A protein surface that mixes tyrosine rings with polar and charged side chains poses a chemical problem: a binder must cover the rings while repaying any polar group it strips of water. Here the surface belongs to acyloxyacyl hydrolase from Thalassotalea sp. PS06, and the binder is a helical miniprotein. All structures and binding effects described are computed predictions, not measurements.

Target sequence: MLVGKIRQYYSLRTTITCFSLFVCSGAAALDHNVSLSYSYPSAVQNIDIEKVELTYSTSDYSISEYLPIYLYPLLNIGQLQTSGGDGEILGAGGGVNYYLNYSLRLFGEGGVYWLSNYEFGEPGVAFKDYGGPIQFYYKVGSSFALSKDIEVGLAYQHMSNANRYDINPALNSIQLSFQYSF

Starting binder: MSEEELTLEELVQKYIAEYPELLFDPDFNEVALKIKFMDKEDFDEELDAEYRRRLRETARRIARRRGQ

Here is the predicted structure of the unmutated complex.
């Protein structure tokens, strides 16, 4: 128990430290966005499952002189939290913003996750097996600016391993988010 | 504080707070989005004055519709 808790603790601390150092090293010339999000399955699951995620994004690249469409890279760290155990998430991807107006944007994101644990619970009781550590996701949603620095968002996320493994149950979620920009 | 003392971003926020209808005004949003994504190295006094004029014009249009 202690060794397992220490290993989990060090893994999370190492992940947070590495993410923090990456963000700090790139900070001088870029806009920075950090989102905290909470996700709940859109359908009944065999196990209680939720996701908490921090997402860092930077630099919106304009792709059209005439349309308010911007591309951005992103990084994720997070945790799947289940009644049958937890799993850490590292992710990377990109997104597109379309600004309906100054305060309201629609967005799509796509990326890849690495899960430290992809089997949860016990078969015959409450159980979920996502097949393997590599998962692909997309999100579609909207975000509303409450101020120049704060946004709140709502999204749908689909996560699956794209049949890279023998089992691919997928996870479809509704996501609420709070973003701070600096 | 007077509008001249506010940064362009602060001014956009002030107008949205006072006139939420501006979020549906294409002219306002064009300027506001340009301000949001503006490279500070490209900023100058002429551009600042032009953006302030354009923002003010849109806000005055809304105020006129309210009978102000």
């Amino acid at each position: 128990m202690l060794v397992g808790k220490i290993r989990q603790y060090y893994s999370l601390r190492t992940t947070i430290t590495c993410f923090s150092l990456f963000v700090c090293s790139g900070a001088a010339a870029l806009d920075h966005n950090v989102s905290l999000s909470y996700s709940y399955p859109s359908a009944v699951q065999n196990i209680d499952i939720e996701k908490v995620e921090l997402t860092y994004s930077t630099s919106d690249y304009s792709i059209s002189e005439y349309l308010p469409i911007y591309l951005y890279p992103l990084l994720n760290i997070g945790q799947l939290q289940t009644s049958g155990g937890d799993g850490e998430i590292l992710g990377a991807g990109g997104g597109v913003n379309y600004y309906l107006n100054y305060s309201l944007r629609l967005f799509g994101e796509g990326g890849v996750y690495w899960l430290s644990n992809y089997e949860f619970g016990e078969p015959g009781v409450a159980f979920k097996d996502y097949g393997g550590p590599i998962q692909f996701y997309y999100k579609v949603g909207s975000s509303f600016a409450l101020s120049k620095d704060i946004e709140v968002g709502l999204a749908y996320q689909h996560m699956s391993n794209a049949n890279r493994y023998d089992i691919n149950p997928a996870l479809n979620s509704i996501q609420l988010s709070f973003q701070y920009s600096f | 504080m007077s509008e001249e003392e506010l940064t362009l971003e602060e001014l956009v926020q002030k107008y949205i707070a006072e006139y939420p209808e501006l979020l549906f005004d294409p002219d306002f949003n064009e300027v506001a989005l340009k301000i949001k994504f503006m490279d500070k190295e490209d900023f100058d006094e002429e551009l600042d004055a032009e953006y302030r004029r354009r923002l003010r014009e849109t806000a005055r249009r809304i105020a006129r519709r309210r009978g102000q």

Each round mutates the parent sequence, the best binder so far, and is judged against it. Mutated residues are always the binder's, and the partners they touch are the target's.

The first round makes Lys36→Phe in helix 3, where the lysine lies against the target's Tyr99 and Tyr102. In this model, the mutation appears to leave the binder far worse at binding. No reliable pose emerges, so new contacts are unknown. A rigid ring may be unable to follow the lysine's path along the tyrosines.

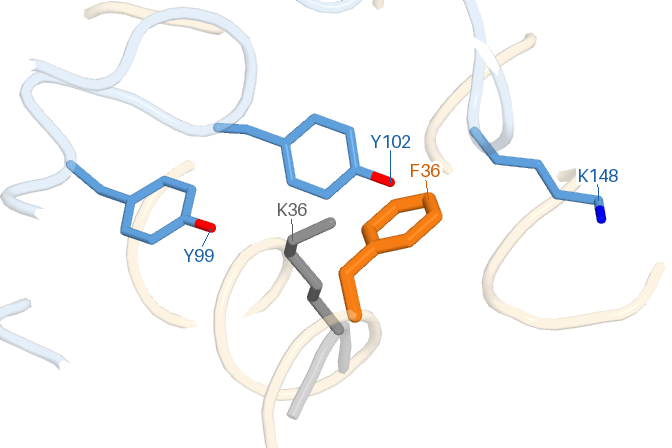
Lys36→Phe overlaid on the parent's pose near Tyr99 and Tyr102, with the old side chain gray, the new one orange and target residues blue. Only one of the repeated predictions is pictured each time, with dashes for its possible hydrogen bonds; the text follows the consensus of the predictions, so the two can differ.

Next comes Leu33→Asp, one helical turn away, where leucine touches the same tyrosines. The result is likely a much poorer binder than the parent, with no settled placement. Burying a carboxylate against aromatic rings is probably costly.

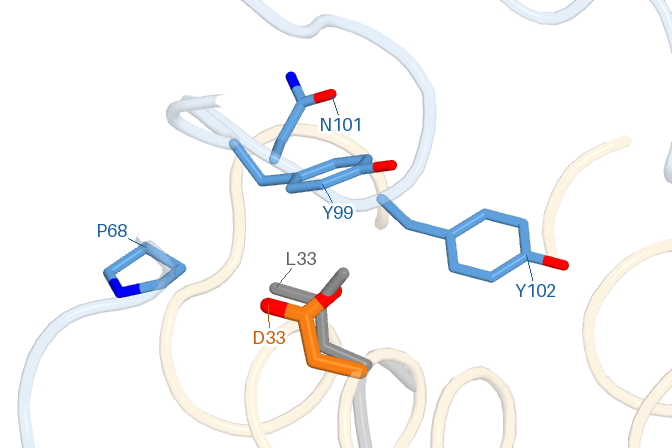
Leu33→Asp overlaid on the parent's pose near Tyr99 and Tyr102.

Leu23→Ala and Ala32→Leu arrive together. Leu23, in helix 2, touches the target's Asn101 and Ser103 and hydrogen-bonds to Asn101 through its own backbone; Ala32, in helix 3, rests on Tyr102. Put simply, the pair is predicted to make the binder stick far less tightly. The pose becomes uncertain, and this round cannot separate lost packing at 23 from crowding at 32.

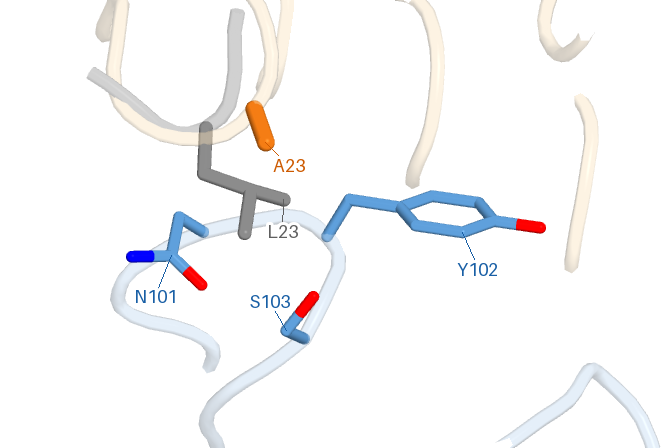
Leu23→Ala beside the target's Asn101, Tyr102 and Ser103.

Lys36→Val puts a short, branched side chain where lysine meets Tyr99 and Tyr102. Predicted binding suffers badly, and the binder finds no dependable position. Valine lacks both lysine's reach and its charge, and either could matter.

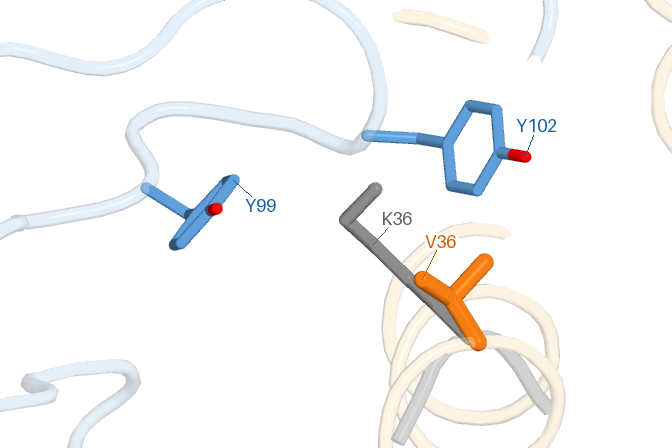
Lys36→Val overlaid on the parent's pose near Tyr99 and Tyr102.

Ala32→Leu is now tried alone, enlarging the methyl group that meets Tyr102. With this mutation, recognition of the target is expected to deteriorate sharply, leaving no clear pose. It is thus damaging by itself, probably because the helix sits too close to the ring for leucine. The effect of Leu23→Ala remains unknown.

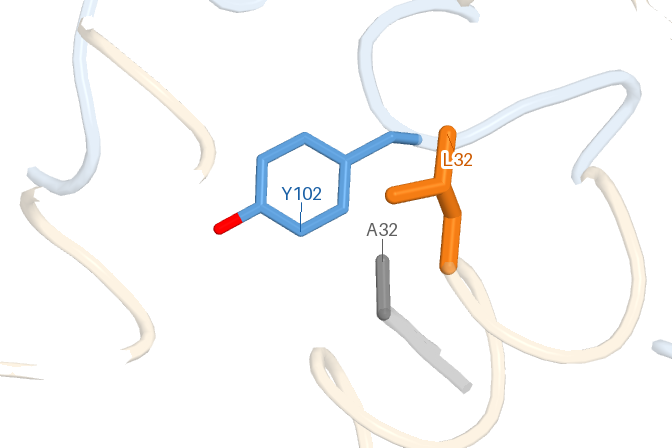
Ala32→Leu beside the target's Tyr102.

Lys36→Met swaps the lysine on Tyr99 and Tyr102 for a similarly long, flexible chain. Afterward, the modelled binder holds on much more loosely than the parent and cannot be placed reliably. Since the shape is similar, the missing amine looks important, perhaps because a cation is attracted to aromatic faces.

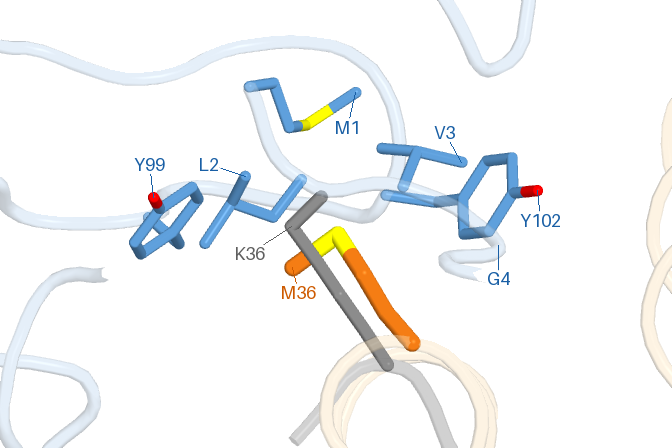
Lys36→Met with the target's Tyr99, Tyr102 and N-terminal residues.

Glu9→Ile changes a helix 1 residue that only grazes the target's Lys148. In this model, it appears to leave the binder better at binding, and the variant becomes the parent sequence. Isoleucine settles against Lys148, plausibly using the hydrocarbon stretch of that side chain as a nonpolar surface.

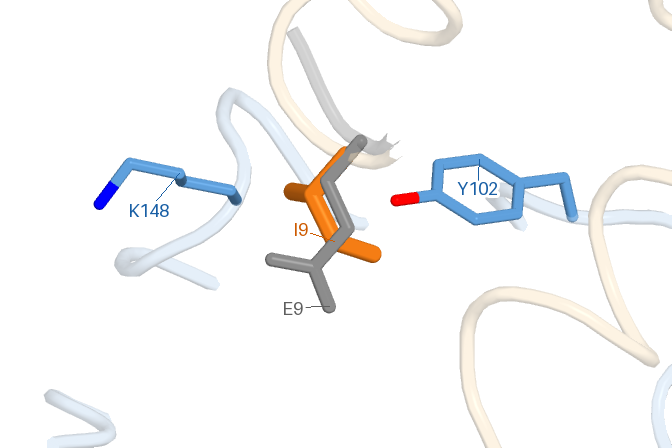
Glu9→Ile beside the target's Tyr102 and Lys148.

Phe37→His alters a helix 3 ring that contacts the target's Asp60, Tyr70 and Tyr99. This is likely a better binder than the parent, and it is carried forward. Histidine keeps those contacts and adds a hydrogen bond to Asp60, while the binder's Lys40 gains a salt bridge with the target's Asp31. A polar ring seems to suit a spot bordered by both tyrosines and a carboxylate.

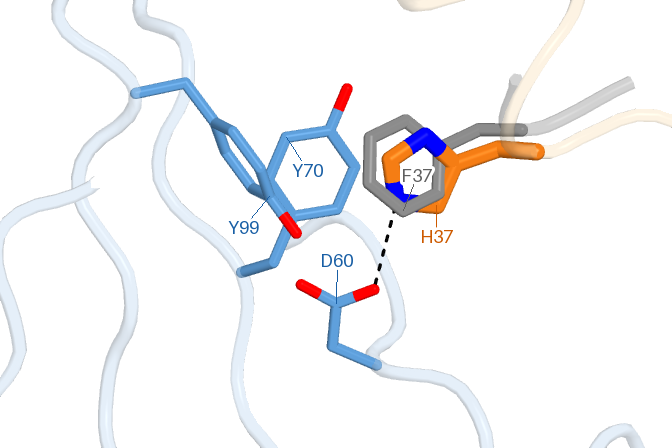
Phe37→His among the target's Asp60, Tyr70 and Tyr99.

Asn29→His and Leu33→Tyr are made together in helix 3. Asn29 touches the target's Asn101 and hydrogen-bonds to the backbone of Tyr102; Leu33 lies on Tyr99 and Tyr102. The pair is predicted to make the binder stick far less tightly, with no trustworthy pose. Either ring might crowd the interface.

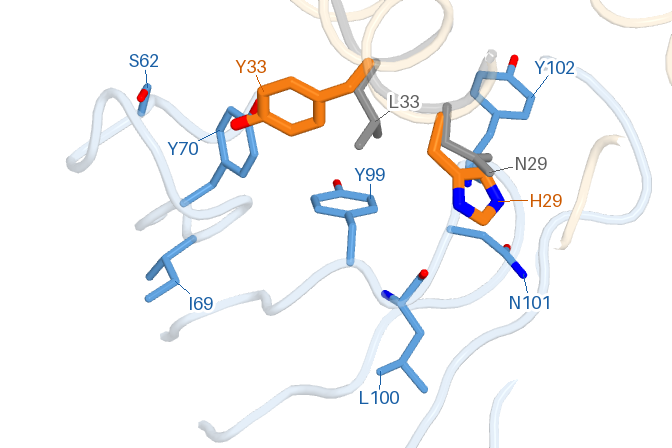
Asn29→His and Leu33→Tyr overlaid on the parent's pose near Tyr99, Asn101 and Tyr102.

Asn29→Tyr with Leu33→Trp replaces the same hydrogen-bonding amide and tyrosine-facing leucine with larger rings. Computed binding suffers severely, and the placement is again unresolved. Excess bulk is a reasonable guess, though neither mutation can be singled out here.

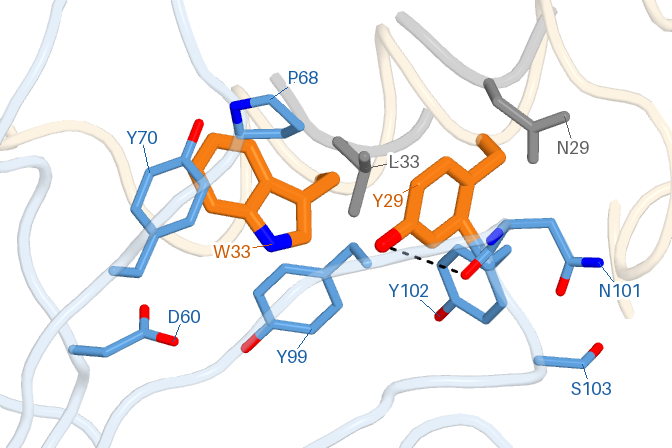
Asn29→Tyr and Leu33→Trp near the target's Tyr99, Asn101 and Tyr102.

Asp42→Asn removes a charge from a loop position with no lasting target contact. Recognition is expected to continue essentially unaltered, so the parent stays. Asparagine finds no steady partner either, which probably explains the indifference.

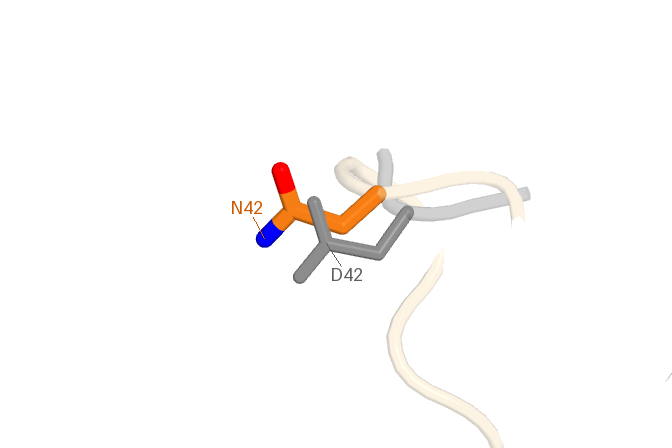
Asp42→Asn, with no target residue close enough to draw.

Asn29→Tyr is then made alone, replacing the amide that meets Asn101 and the Tyr102 backbone. The modelled binder holds on far more loosely than the parent and has no well-defined pose. This mutation therefore does harm without any change at 33. A hydrogen bond to the target's backbone demands precise geometry, which a long ring is unlikely to reproduce.

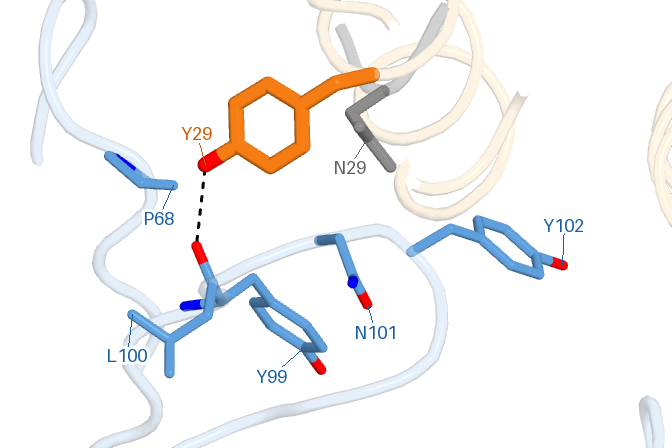
Asn29→Tyr near the target's Tyr99, Asn101 and Tyr102.

Glu41→Lys reverses the charge of a loop residue that just brushes the target's Ala28. In this model, the binder appears no better or worse at binding, and the mutation is not kept. Lysine makes no persistent contact, suggesting that charge here matters little.

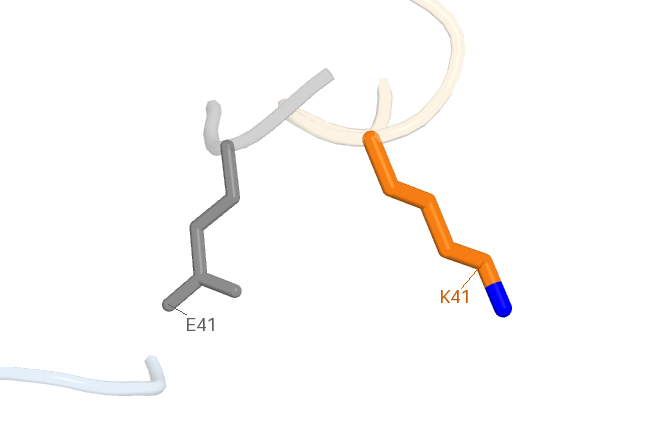
Glu41→Lys with the old binder overlaid on the new pose and no target residue close enough to draw.

Lys36→Trp offers Tyr99 and Tyr102 a broad indole in place of the lysine they touch. It likely gives a far poorer binder than the parent, without a credible pose. Small, flexible and aromatic replacements have now all fared badly, and their shared loss of the amine is the simplest explanation.

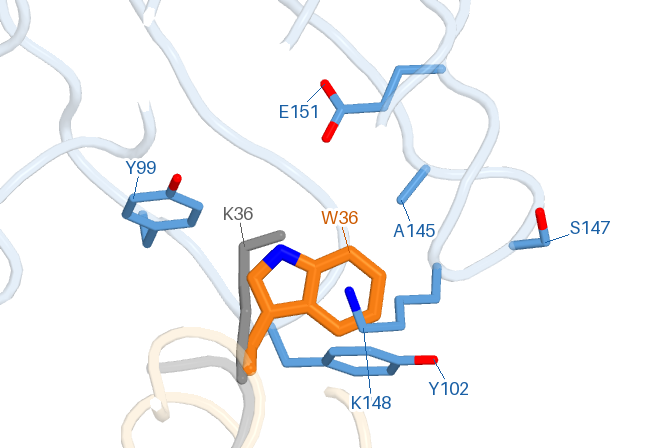
Lys36→Trp near the target's Tyr99, Tyr102 and Lys148.

His37→Trp is paired with Lys40→Ser. The histidine hydrogen-bonds to Asp60 and touches Tyr70 and Tyr99, while the loop lysine forms the salt bridge with Asp31. Together, the mutations are predicted to make the binder stick much less tightly. Tryptophan keeps the packing but not the hydrogen bond, serine has no steady partner, and the binder's Leu33 loses touch with Tyr102. Lost polar pairing and a shifted helix could both contribute, so neither mutation takes sole blame.

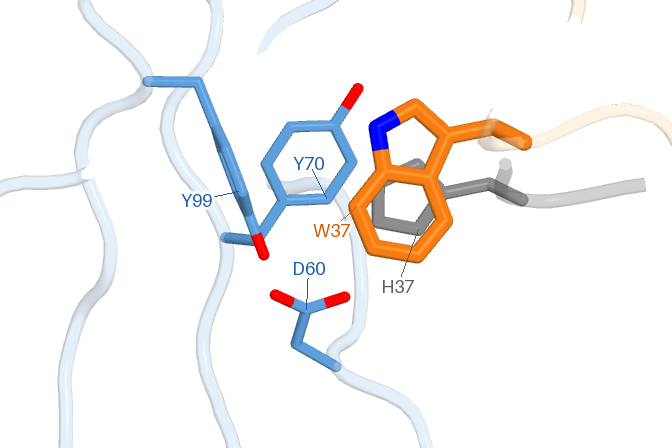
His37→Trp among the target's Asp60, Tyr70 and Tyr99.

Gln13→Asn comes with Asp42→Asn. Gln13, in helix 1, hydrogen-bonds to the target's Tyr102 and touches Ser147, whereas Asp42 has no regular partner. Predicted binding improves, and both mutations enter the parent sequence. Asn13 keeps the Tyr102 bond, trades packing on Ser147 for packing on Lys148, and adds a hydrogen bond to the Lys148 backbone. Asn42 still makes no steady contact and was neutral alone, so the shorter amide at 13 probably accounts for the gain.

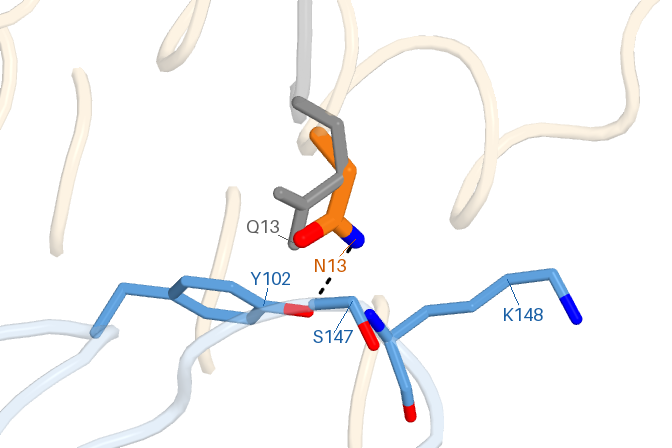
Gln13→Asn beside the target's Tyr102, Ser147 and Lys148.

Leu33→Phe keeps the residue on Tyr99 and Tyr102 nonpolar but makes it aromatic. Recognition is expected to deteriorate greatly, and no convincing pose remains. Taken with the aspartate result, this suggests that the position needs leucine's shape as well as its hydrophobicity.

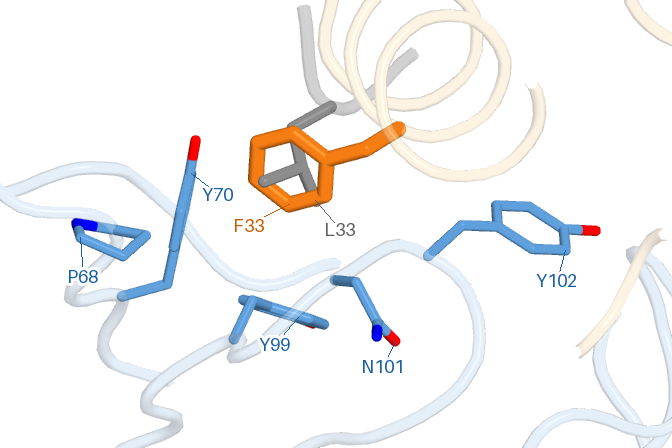
Leu33→Phe near the target's Tyr70, Tyr99 and Tyr102.

The best design overall carries Glu9→Ile, Gln13→Asn, Phe37→His and Asp42→Asn. It is predicted to bind far better than the starting binder, with a well-defined interface.

Final binder: MSEEELTLIELVNKYIAEYPELLFDPDFNEVALKIKHMDKENFDEELDAEYRRRLRETARRIARRRGQ

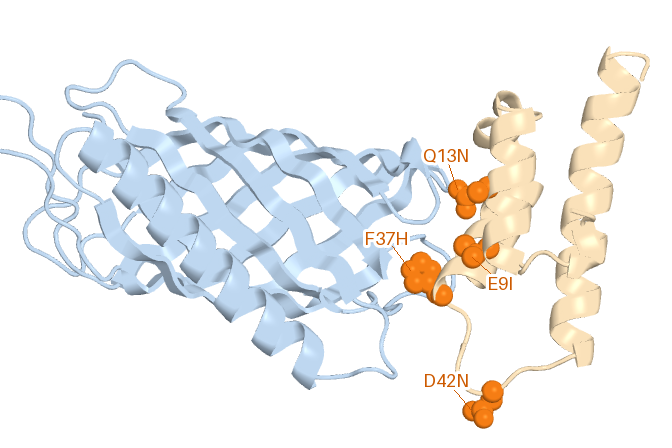
The final complex, with the target pale blue, the binder pale orange and the mutated side chains as orange spheres.

The predictions favor a binder that surrounds the target's Tyr102 and covers Tyr99. In the final model, the binder's Ile9, Val12, Ile16, Ala32, Leu33 and Lys36 all touch Tyr102, with the last two also reaching Tyr99, while Leu23 lies against the target's Asn101 and Ser103. The preferred side chains are nonpolar at 9, small at 32, leucine at 33 and lysine at 36.

Around this core, the models favor compact polar groups with definite partners: the binder's Asn29 to the target's Tyr102 backbone, Asn13 to Tyr102 and the Lys148 backbone, and His37 to Asp60. The binder's Lys40 adds a salt bridge to the target's Asp31, while loop positions 41 and 42 seem tolerant. The predictions argue against added bulk at 29, 32 or 33, a negative charge at 33, and hydrophobic replacements at 36. Aromatic as this surface is, larger rings on the binder never improve predicted binding in these rounds.